The starting design is an 89-residue helical minibinder set against ribosomal RNA large subunit methyltransferase H. Every structure and binding outcome here is computed, and none is measured.

Target sequence: MMKITILTVGKLGRMVEAQLALDYASRATASGRALALGPVDILEVEARKPGKAAEAEVLRPHLEGAYVVACDEHGKAWKSRAFADHLARLRDDGNRRVVFLIGGADGLDPSILAAANETMAFGVQTWPHALARAMLAEQIYRAATILSGSPYHRD

Starting design: MKKTEKEVIAEALSKTKKLAPWEAGEEVDYSDVSVDMLLKLLKKYDKKVHESKSLASAASYLHAFAFLLYVYQKKTGKSWKEVKKLIES

This is the structural model for those sequences.
């Protein structure tokens, strides 16, 4: 079973995007169980001080032993079916835990990007921080539906 | 004979509702849709997302918002930071 964690800087509280992200993570956990994918959870961290370097220090302990995918606007833009196949490949490679990183408003520190196993983007555009979390959770759910043959995704 | 801007957007959303928003945004021809109409719709769906009474409605409106944001940014070259100011003005 490959655990998937969305590790994100900042607490969104009761924002609808945060509620949607949790709902998609829950649905992805349910859909992924038969696929040995999940559970899918969301972990929020906050730094005491502003800035990417302080954010990196609170992120770093959570990365140990994980396959790390950093969300970055210059990362690989996946089509949904390719992303689903990639998750399955990470599972089949024996990874026990994958962590997807979403930085704060100014993005991820270069030290975190350099340590990541790979980077990904949601197309070539920049996105609201809260929306990125919901979109990532939805993409993971969509990947589970693609791998199970559910009609949620359609090319 | 010629579809309205609203009809073009509605048709695009319907045809691509089972795609991720950025995939949907790459599949649609929106050359005839004005940036003023897109901004109007962005404001509308931003409001609808935050006023939603159910997660299903919110998900649908957020998909539309994400699609429109993608298209707007592609047509204008603006970053989210710049678009945010326009939505909030």
């Amino acid at each position: 079973m490959m655990k998937i964690t969305i590790l994100t800087v900042g607490k969104l509280g009761r924002m609808v995007e945060a509620q949607l992200a949790l709902d998609y993570a829950s649905r992805a956990t349910a859909s992924g169980r038969a696929l040995a994918l999940g559970p899918v959870d969301i972990l929020e961290v906050e730094a005491r001080k502003p800035g990417k370097a302080a954010e990196a220090e609170v992120l770093r302990p959570h990365l140990e032993g994980a396959y790390v995918v950093a969300c970055d606007e210059h990362g690989k833009a996946w089509k949904s079916r390719a992303f689903a196949d990639h998750l399955a490949r990470l599972r089949d490679d024996g990874n026990r835990r994958v962590v997807f990183l979403i930085g704060g408003a100014d993005g991820l520190d270069p030290s975190i990007l350099a340590a990541a196993n790979e980077t990904m983007a949601f197309g070539v555009q920049t996105w609201p921080h809260a929306l990125a979390r919901a979109m990532l959770a939805e993409q993971i759910y969509r990947a589970a539906t693609i791998l199970s043959g559910s009609p949620y995704h359609r090319d | 004979m010629k579809k309205t801007e609203k009809e073009v957007i509605a048709e695009a959303l319907s045809k691509t509702k089972k795609l991720a928003p950025w995939e949907a945004g790459e599949e649609v021809d929106y050359s005839d849709v004005s940036v003023d109409m897109l901004l109007k719709l962005l404001k509308k769906y931003d409001k609808k997302v935050h006023e939603s009474k159910s997660l299903a409605s919110a998900a649908s409106y957020l998909h539309a918002f994400a699609f429109l944001l993608y298209v707007y940014q592609k047509k204008t070259g603006k970053s989210w930071k710049e678009v945010k100011k326009l939505i909030e003005s």

The binder's fourth helix lies across the target, with Leu55, Leu62, Phe65 and Leu69 covering a surface that runs from target Leu20 through Leu131 to Trp127. Binder Gln73 and Trp80 meet the target loop around Thr126. Nearby, binder Trp22 nestles among nonpolar side chains, Glu23 reaches target Ser80, and the end of the first helix hydrogen-bonds to target Arg142 and the C-terminal tail.

## Trial 1: Q73H

Binder Gln73, in the fourth helix, rests against target Gln125 and hydrogen-bonds to the backbone and side chain of Thr126. What happens with histidine there?

Result: The swap is predicted to be neutral, and the starting design remains the running best. His73 keeps the Gln125 contact but loses the bonds to Thr126. Those bonds may matter little, or a new one from binder Trp22 to the backbone of target Trp78 may compensate.

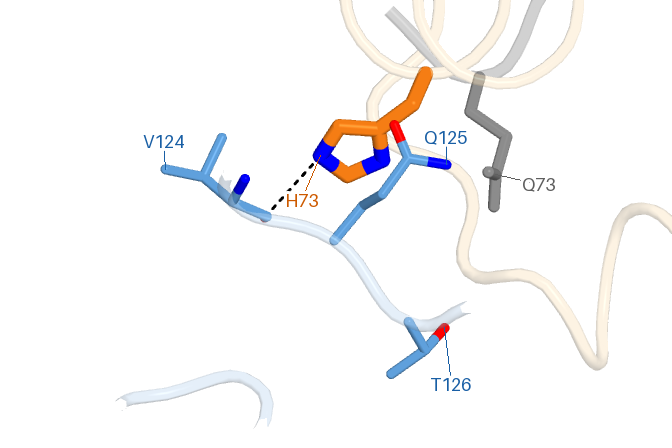
Q73H beside target Val124, Gln125 and Thr126, with the old side chain gray, the new one orange and target residues blue. Here and below, any dashes link polar atoms that lie close in one sampled model; the text counts only contacts that most of the models share.

## Trial 2: K18R and W22K

Binder Lys18 ends the first helix, hydrogen-bonding to target Arg142, Pro151 and Arg154. Trp22, in the second helix, lies against target Phe122, Trp127, Met135 and Gln139. How does the design fare with arginine and lysine in their places?

Result: Predicted affinity decreases sharply, and both swaps are dropped. The binder shifts, neither new residue holds a steady contact, and Glu23 loses its bonds to target Ser80. Replacing a broad ring with a charged chain in a largely nonpolar pocket is a plausible cause, though the swaps are not separated here.

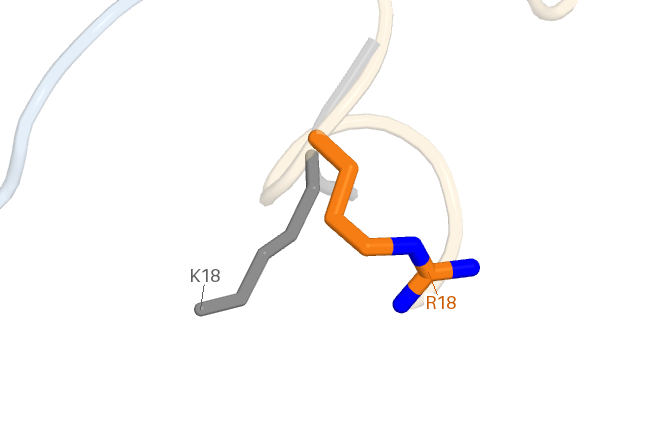
K18R, with the old binder overlaid on the new pose and no target residue near enough to draw.

## Trial 3: A20K

Binder Ala20, in the loop after the first helix, only grazes target Ser80, Gln139 and Arg142. What does a lysine do here?

Result: A20K is expected to hurt and is not kept. Lys20 hydrogen-bonds to Ser80 but brings its positive charge close to Arg142. Binder Lys18 and Glu23 also lose hydrogen bonds, so repulsion and crowding probably outweigh the gain.

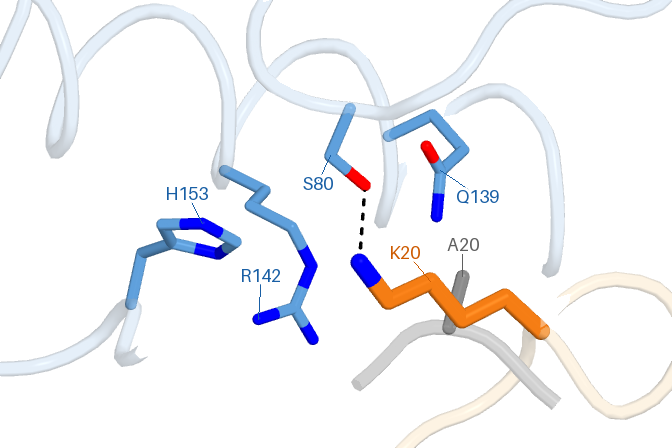
A20K among target Ser80, Gln139, Arg142 and His153.

## Trial 4: L69F

Binder Leu69, in the fourth helix, sits against target Trp127 and Pro128. How does phenylalanine compare?

Result: Predicted affinity decreases, so leucine stays. Phe69 touches the same residues, while binder Trp80 loses its packing against target Thr126 and Lys18 loses its bond to target Pro151. The larger ring may nudge its neighbours without reaching new surface.

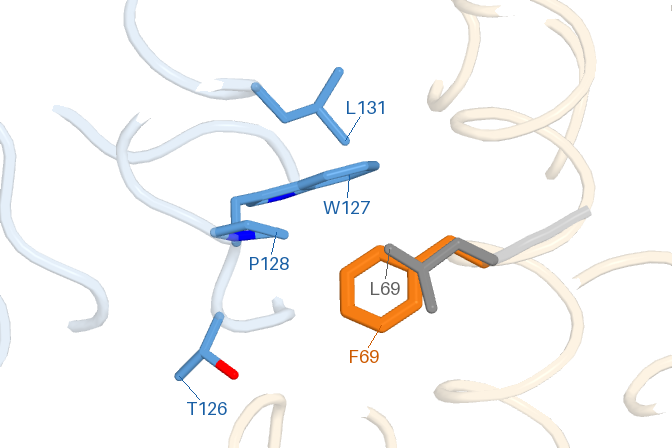
L69F near target Thr126, Trp127, Pro128 and Leu131.

## Trial 5: F65L

One helical turn earlier, binder Phe65 leans on target Leu131. What follows if it becomes leucine?

Result: The swap is predicted to be deleterious and is set aside. Leu65 has no steady target contact, suggesting that it is too short to reach Leu131. Farther off, the backbone bond to target Arg142 passes from binder Lys18 to Thr16 and Lys17.

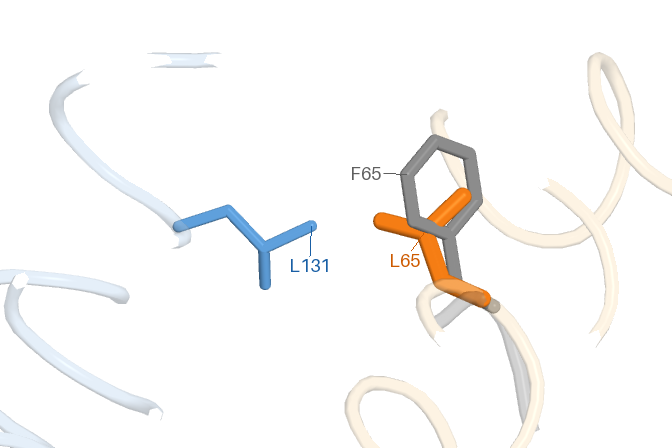
F65L with target Leu131.

## Trial 6: K17A

Binder Lys17, near the end of the first helix, makes no lasting contact with the target. What is the effect of alanine?

Result: Predicted affinity increases, and K17A enters the running best. Ala17 just brushes target Tyr152. Binder Trp22 adds a contact with target Gly123, while Lys18 loses its bond to Pro151. These small changes do not clearly explain the gain, though shedding a positive charge near the target's arginines may help.

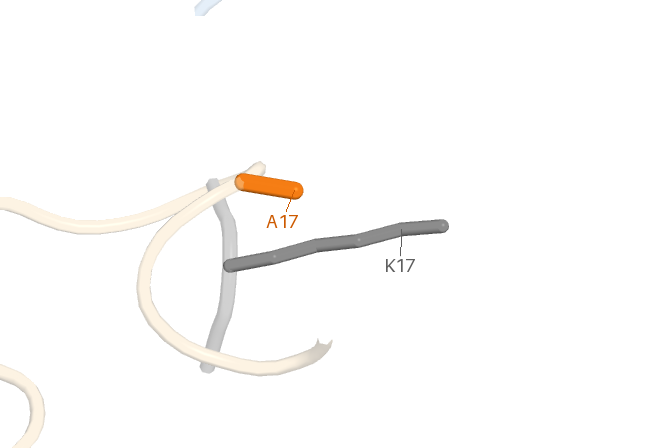
K17A, with no target residue close enough to be shown.

## Trial 7: L62M

Binder Leu62, midway along the fourth helix, contacts target Glu17, Leu20 and Leu131. How does the more flexible methionine fare?

Result: The swap is predicted to be neutral, leaving the running best unchanged. Met62 keeps Leu20 and Leu131 and trades Glu17 for Ala134. Binder Ala58 gains a contact with Leu20 as Ala66 loses one with Leu131, so the nonpolar packing seems rearranged with little net change.

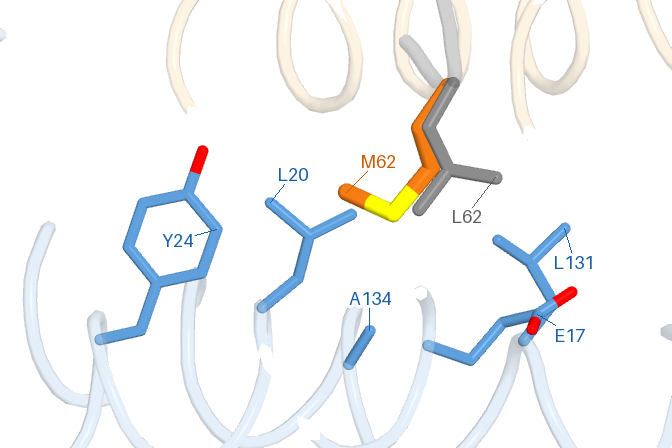
L62M amid target Glu17, Leu20, Tyr24, Leu131 and Ala134.

## Trial 8: K18P and L55M

Binder Lys18 now bonds through its backbone to target Arg142 and lies against Arg154. Leu55, early in the fourth helix, touches target Gln19, Leu20 and Asp23. What do proline and methionine bring?

Result: Together they are expected to hurt, and neither is kept. Pro18 retains the old contacts and adds backbone bonds to His153 and Arg154, while Met55 loses Asp23. Either proline's rigidity or the looser packing at position 55 could be responsible, and the extra hydrogen bonds do not make up for it.

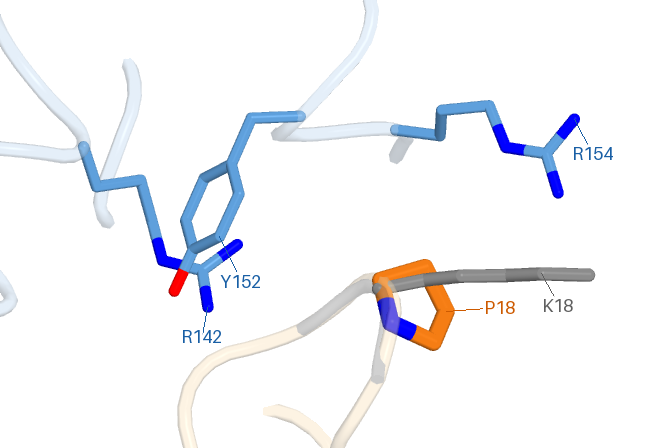
K18P next to target Arg142, Tyr152 and Arg154.

## Trial 9: E23T

Binder Glu23, in the second helix, lies along target Lys79 and Ser80, hydrogen-bonding to the serine's backbone and side chain. What changes with threonine?

Result: Predicted affinity decreases, so glutamate remains. Thr23 only skims Trp78 and Lys79, and binder Trp22 loses its contact with target Gly123. Threonine probably lacks the reach to bond with Ser80, and it has no negative charge to complement Lys79.

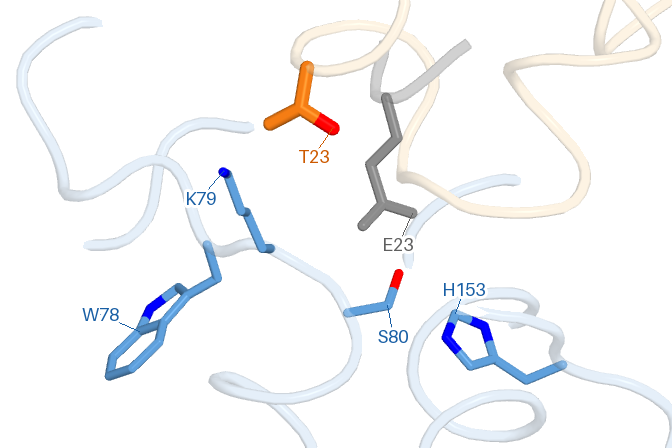
E23T near target Trp78, Lys79, Ser80 and His153.

## Trial 10: L19G and Y70A

In the running best, binder loop residue Leu19 lightly touches target Arg142, His153 and Arg154. Tyr70, in the fourth helix, rests on target Gln125 and Trp127. What happens when they become glycine and alanine?

Result: The pair is predicted to be beneficial, and both swaps are carried forward. Ala70 still contacts Gln125 and Trp127, while Gly19 has only glancing contacts. Binder Thr16 and Ala17 take over from Lys18 in bonding to Arg142, and Ala17 pairs backbone to backbone with Arg154. Glycine may let the loop settle, or alanine may relieve crowding, but neither can be credited alone.

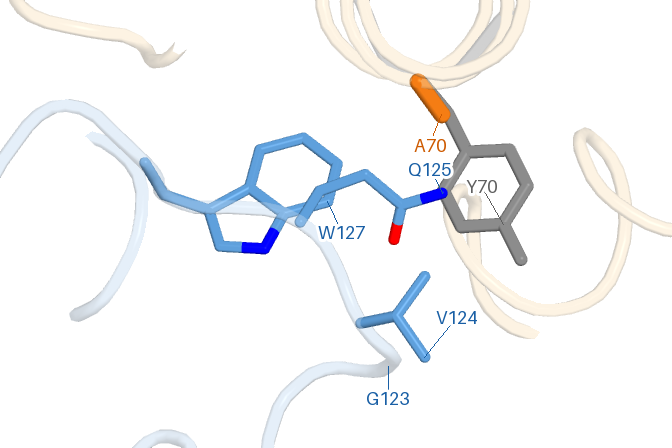
Y70A beside target Gly123, Val124, Gln125 and Trp127.

## Trial 11: H63L

Binder His63, in the fourth helix, hydrogen-bonds to target Tyr24 and rests against Glu138. How does nonpolar leucine compare?

Result: Predicted affinity is about the same, and histidine stays. Leu63 loses the bond and the Glu138 contact, merely brushing Tyr24. In this design, the rest of the interface apparently holds the binder in place without them.

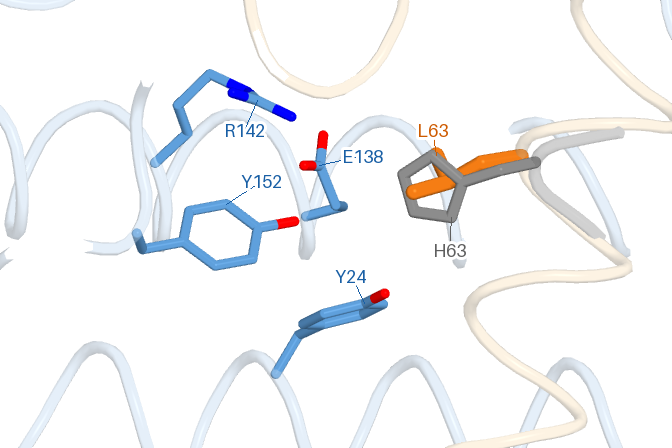
H63L with target Tyr24, Glu138, Arg142 and Tyr152.

## Trial 12: W22I

Binder Trp22 now touches target Phe122, Gly123, Trp127, Met135 and Gln139. What does isoleucine, also nonpolar, do in that pocket?

Result: The swap is predicted to be strongly deleterious and is discarded. Ile22 finds no steady contact, the binder shifts, and its Ala17 and Lys18 lose their packing against target Arg154. Since lysine also loses these contacts in trial 2, the pocket seems to need tryptophan's size and flat shape as well as its nonpolar character.

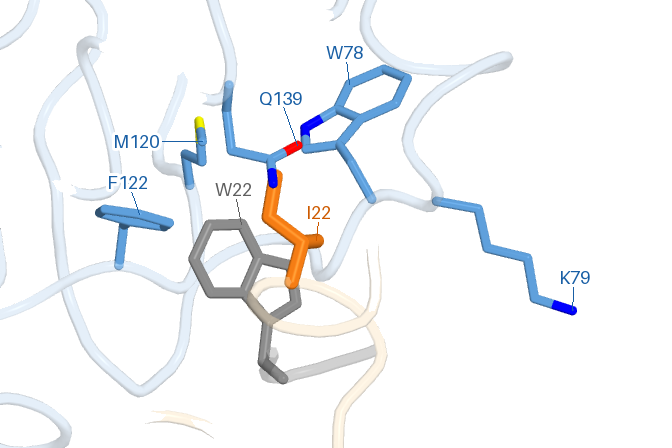
W22I near target Trp78, Lys79, Met120, Phe122 and Gln139, with the old binder overlaid on the new pose.

## Trial 13: L62M

With L19G and Y70A in place, binder Leu62 contacts target Leu20 and Leu131. How does methionine fare in this setting?

Result: Here predicted affinity increases, and L62M joins the running best. Met62 touches the same leucines, while binder Ala66 moves from target Leu131 to Trp127. The contacts do little to explain the difference from trial 7. Methionine's flexibility may suit the way the helix sits after the intervening swaps.

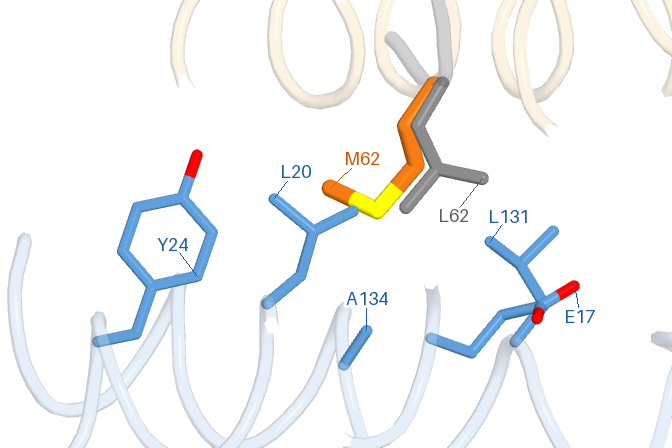
L62M among target Glu17, Leu20, Tyr24, Leu131 and Ala134.

## Trial 14: A59G and H63L

Binder Ala59 grazes target Leu20 and Tyr24, and His63, a turn along the fourth helix, bonds to Tyr24 and touches Glu138. What comes of glycine and leucine together?

Result: Predicted affinity decreases steeply, and the pair is dropped. The binder adopts a different pose, with Gly59 loosely near target Trp127, Leu131 and Met135, and Leu63 against Leu131. Both positions have left Tyr24, and either swap could be the cause.

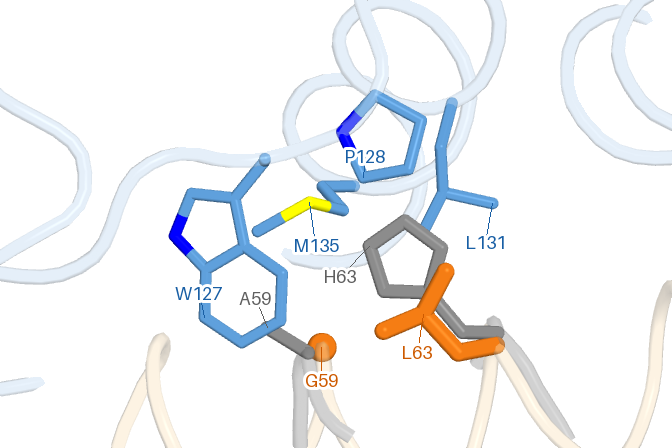
H63L and A59G with target Trp127, Pro128, Leu131 and Met135, the old binder overlaid on the new pose.

## Trial 15: H63L

What happens if binder His63, with its contacts to target Tyr24 and Glu138, alone becomes leucine in the design carrying Met62?

Result: H63L is expected to hurt badly and is not kept. The pose changes again, placing Leu63 against target Pro128 and Leu131. The swap is neutral in trial 11, and L62M is the only difference between the two designs. Perhaps, beside a flexible methionine, the histidine's hydrogen bond is needed to keep the helix aligned.

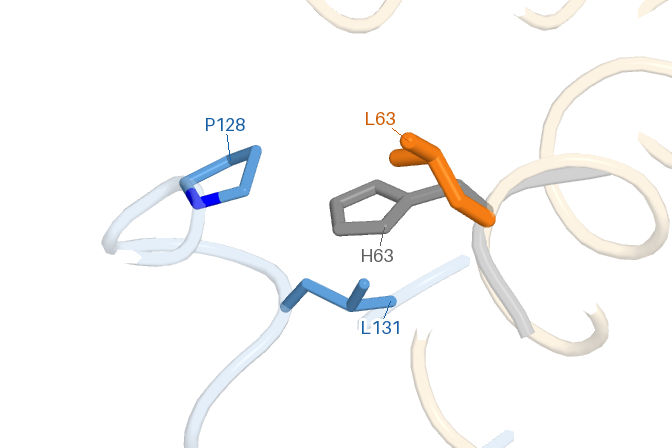
H63L against target Pro128 and Leu131, with the old binder overlaid on the new pose.

## Trial 16: A59G

And what if binder Ala59, in light contact with target Leu20 and Tyr24, alone becomes glycine?

Result: The swap is predicted to be deleterious, though less so than H63L, and alanine stays. The binder again sits differently, with Gly59 skimming target Trp127, Leu131 and Met135. Glycine tends to weaken helices, so alanine may both steady this one and fill a small gap.

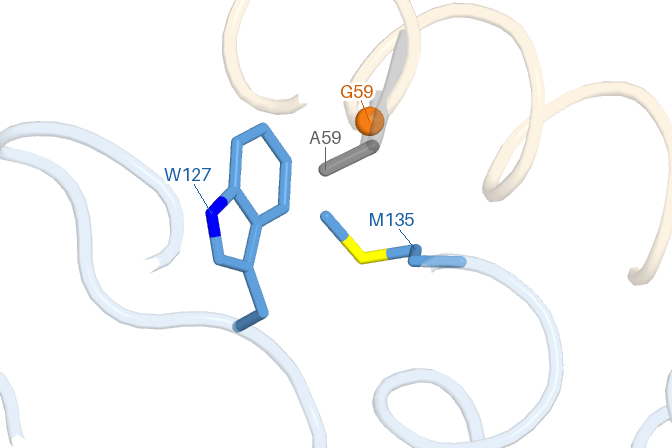
A59G near target Trp127 and Met135, with the old binder overlaid on the new pose.

## The final design

The best design overall comes from trial 13 and carries K17A, L19G, L62M and Y70A. Its predicted affinity is far higher than that of the start, and its interface is modelled with confidence.

Final sequence: MKKTEKEVIAEALSKTAKGAPWEAGEEVDYSDVSVDMLLKLLKKYDKKVHESKSLASAASYMHAFAFLLAVYQKKTGKSWKEVKKLIES

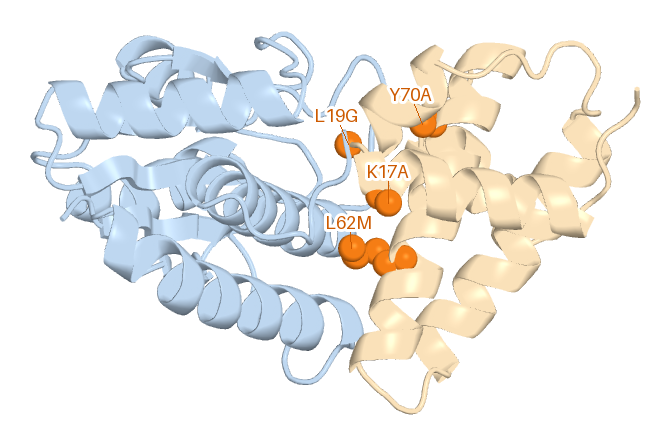
The whole final complex, with the target pale blue, the binder pale orange and the side chains that differ from the start as orange spheres.

## What this target wants

The predictions favor a large aromatic anchor, binder Trp22, in the pocket formed by target Phe122, Trp127, Met135 and Gln139. Beside it, they favor the long, acidic Glu23 reaching target Lys79 and Ser80.

Along the fourth helix, they favor nonpolar side chains sized to their sites: methionine at 62 against target Leu20 and Leu131, phenylalanine at 65 to reach Leu131, and leucine at 69 against Trp127 and Pro128. Ala59 and the hydrogen-bonding His63 appear to hold this helix in position near target Tyr24. Binder Leu55 and Trp80 also contribute contacts, though neither is tested alone, and position 73 tolerates glutamine or histidine.

Near target Arg142 and Arg154, the preferred design uses backbone hydrogen bonds and small residues, including Ala17 and Gly19, the latter tested only together with Ala70.

The predictions argue against added positive charge near target Arg142, shorter side chains at binder positions 22, 23 and 65, extra bulk at 69, and glycine at 59. They also caution that a swap that is neutral in one design can help or hurt once other residues change.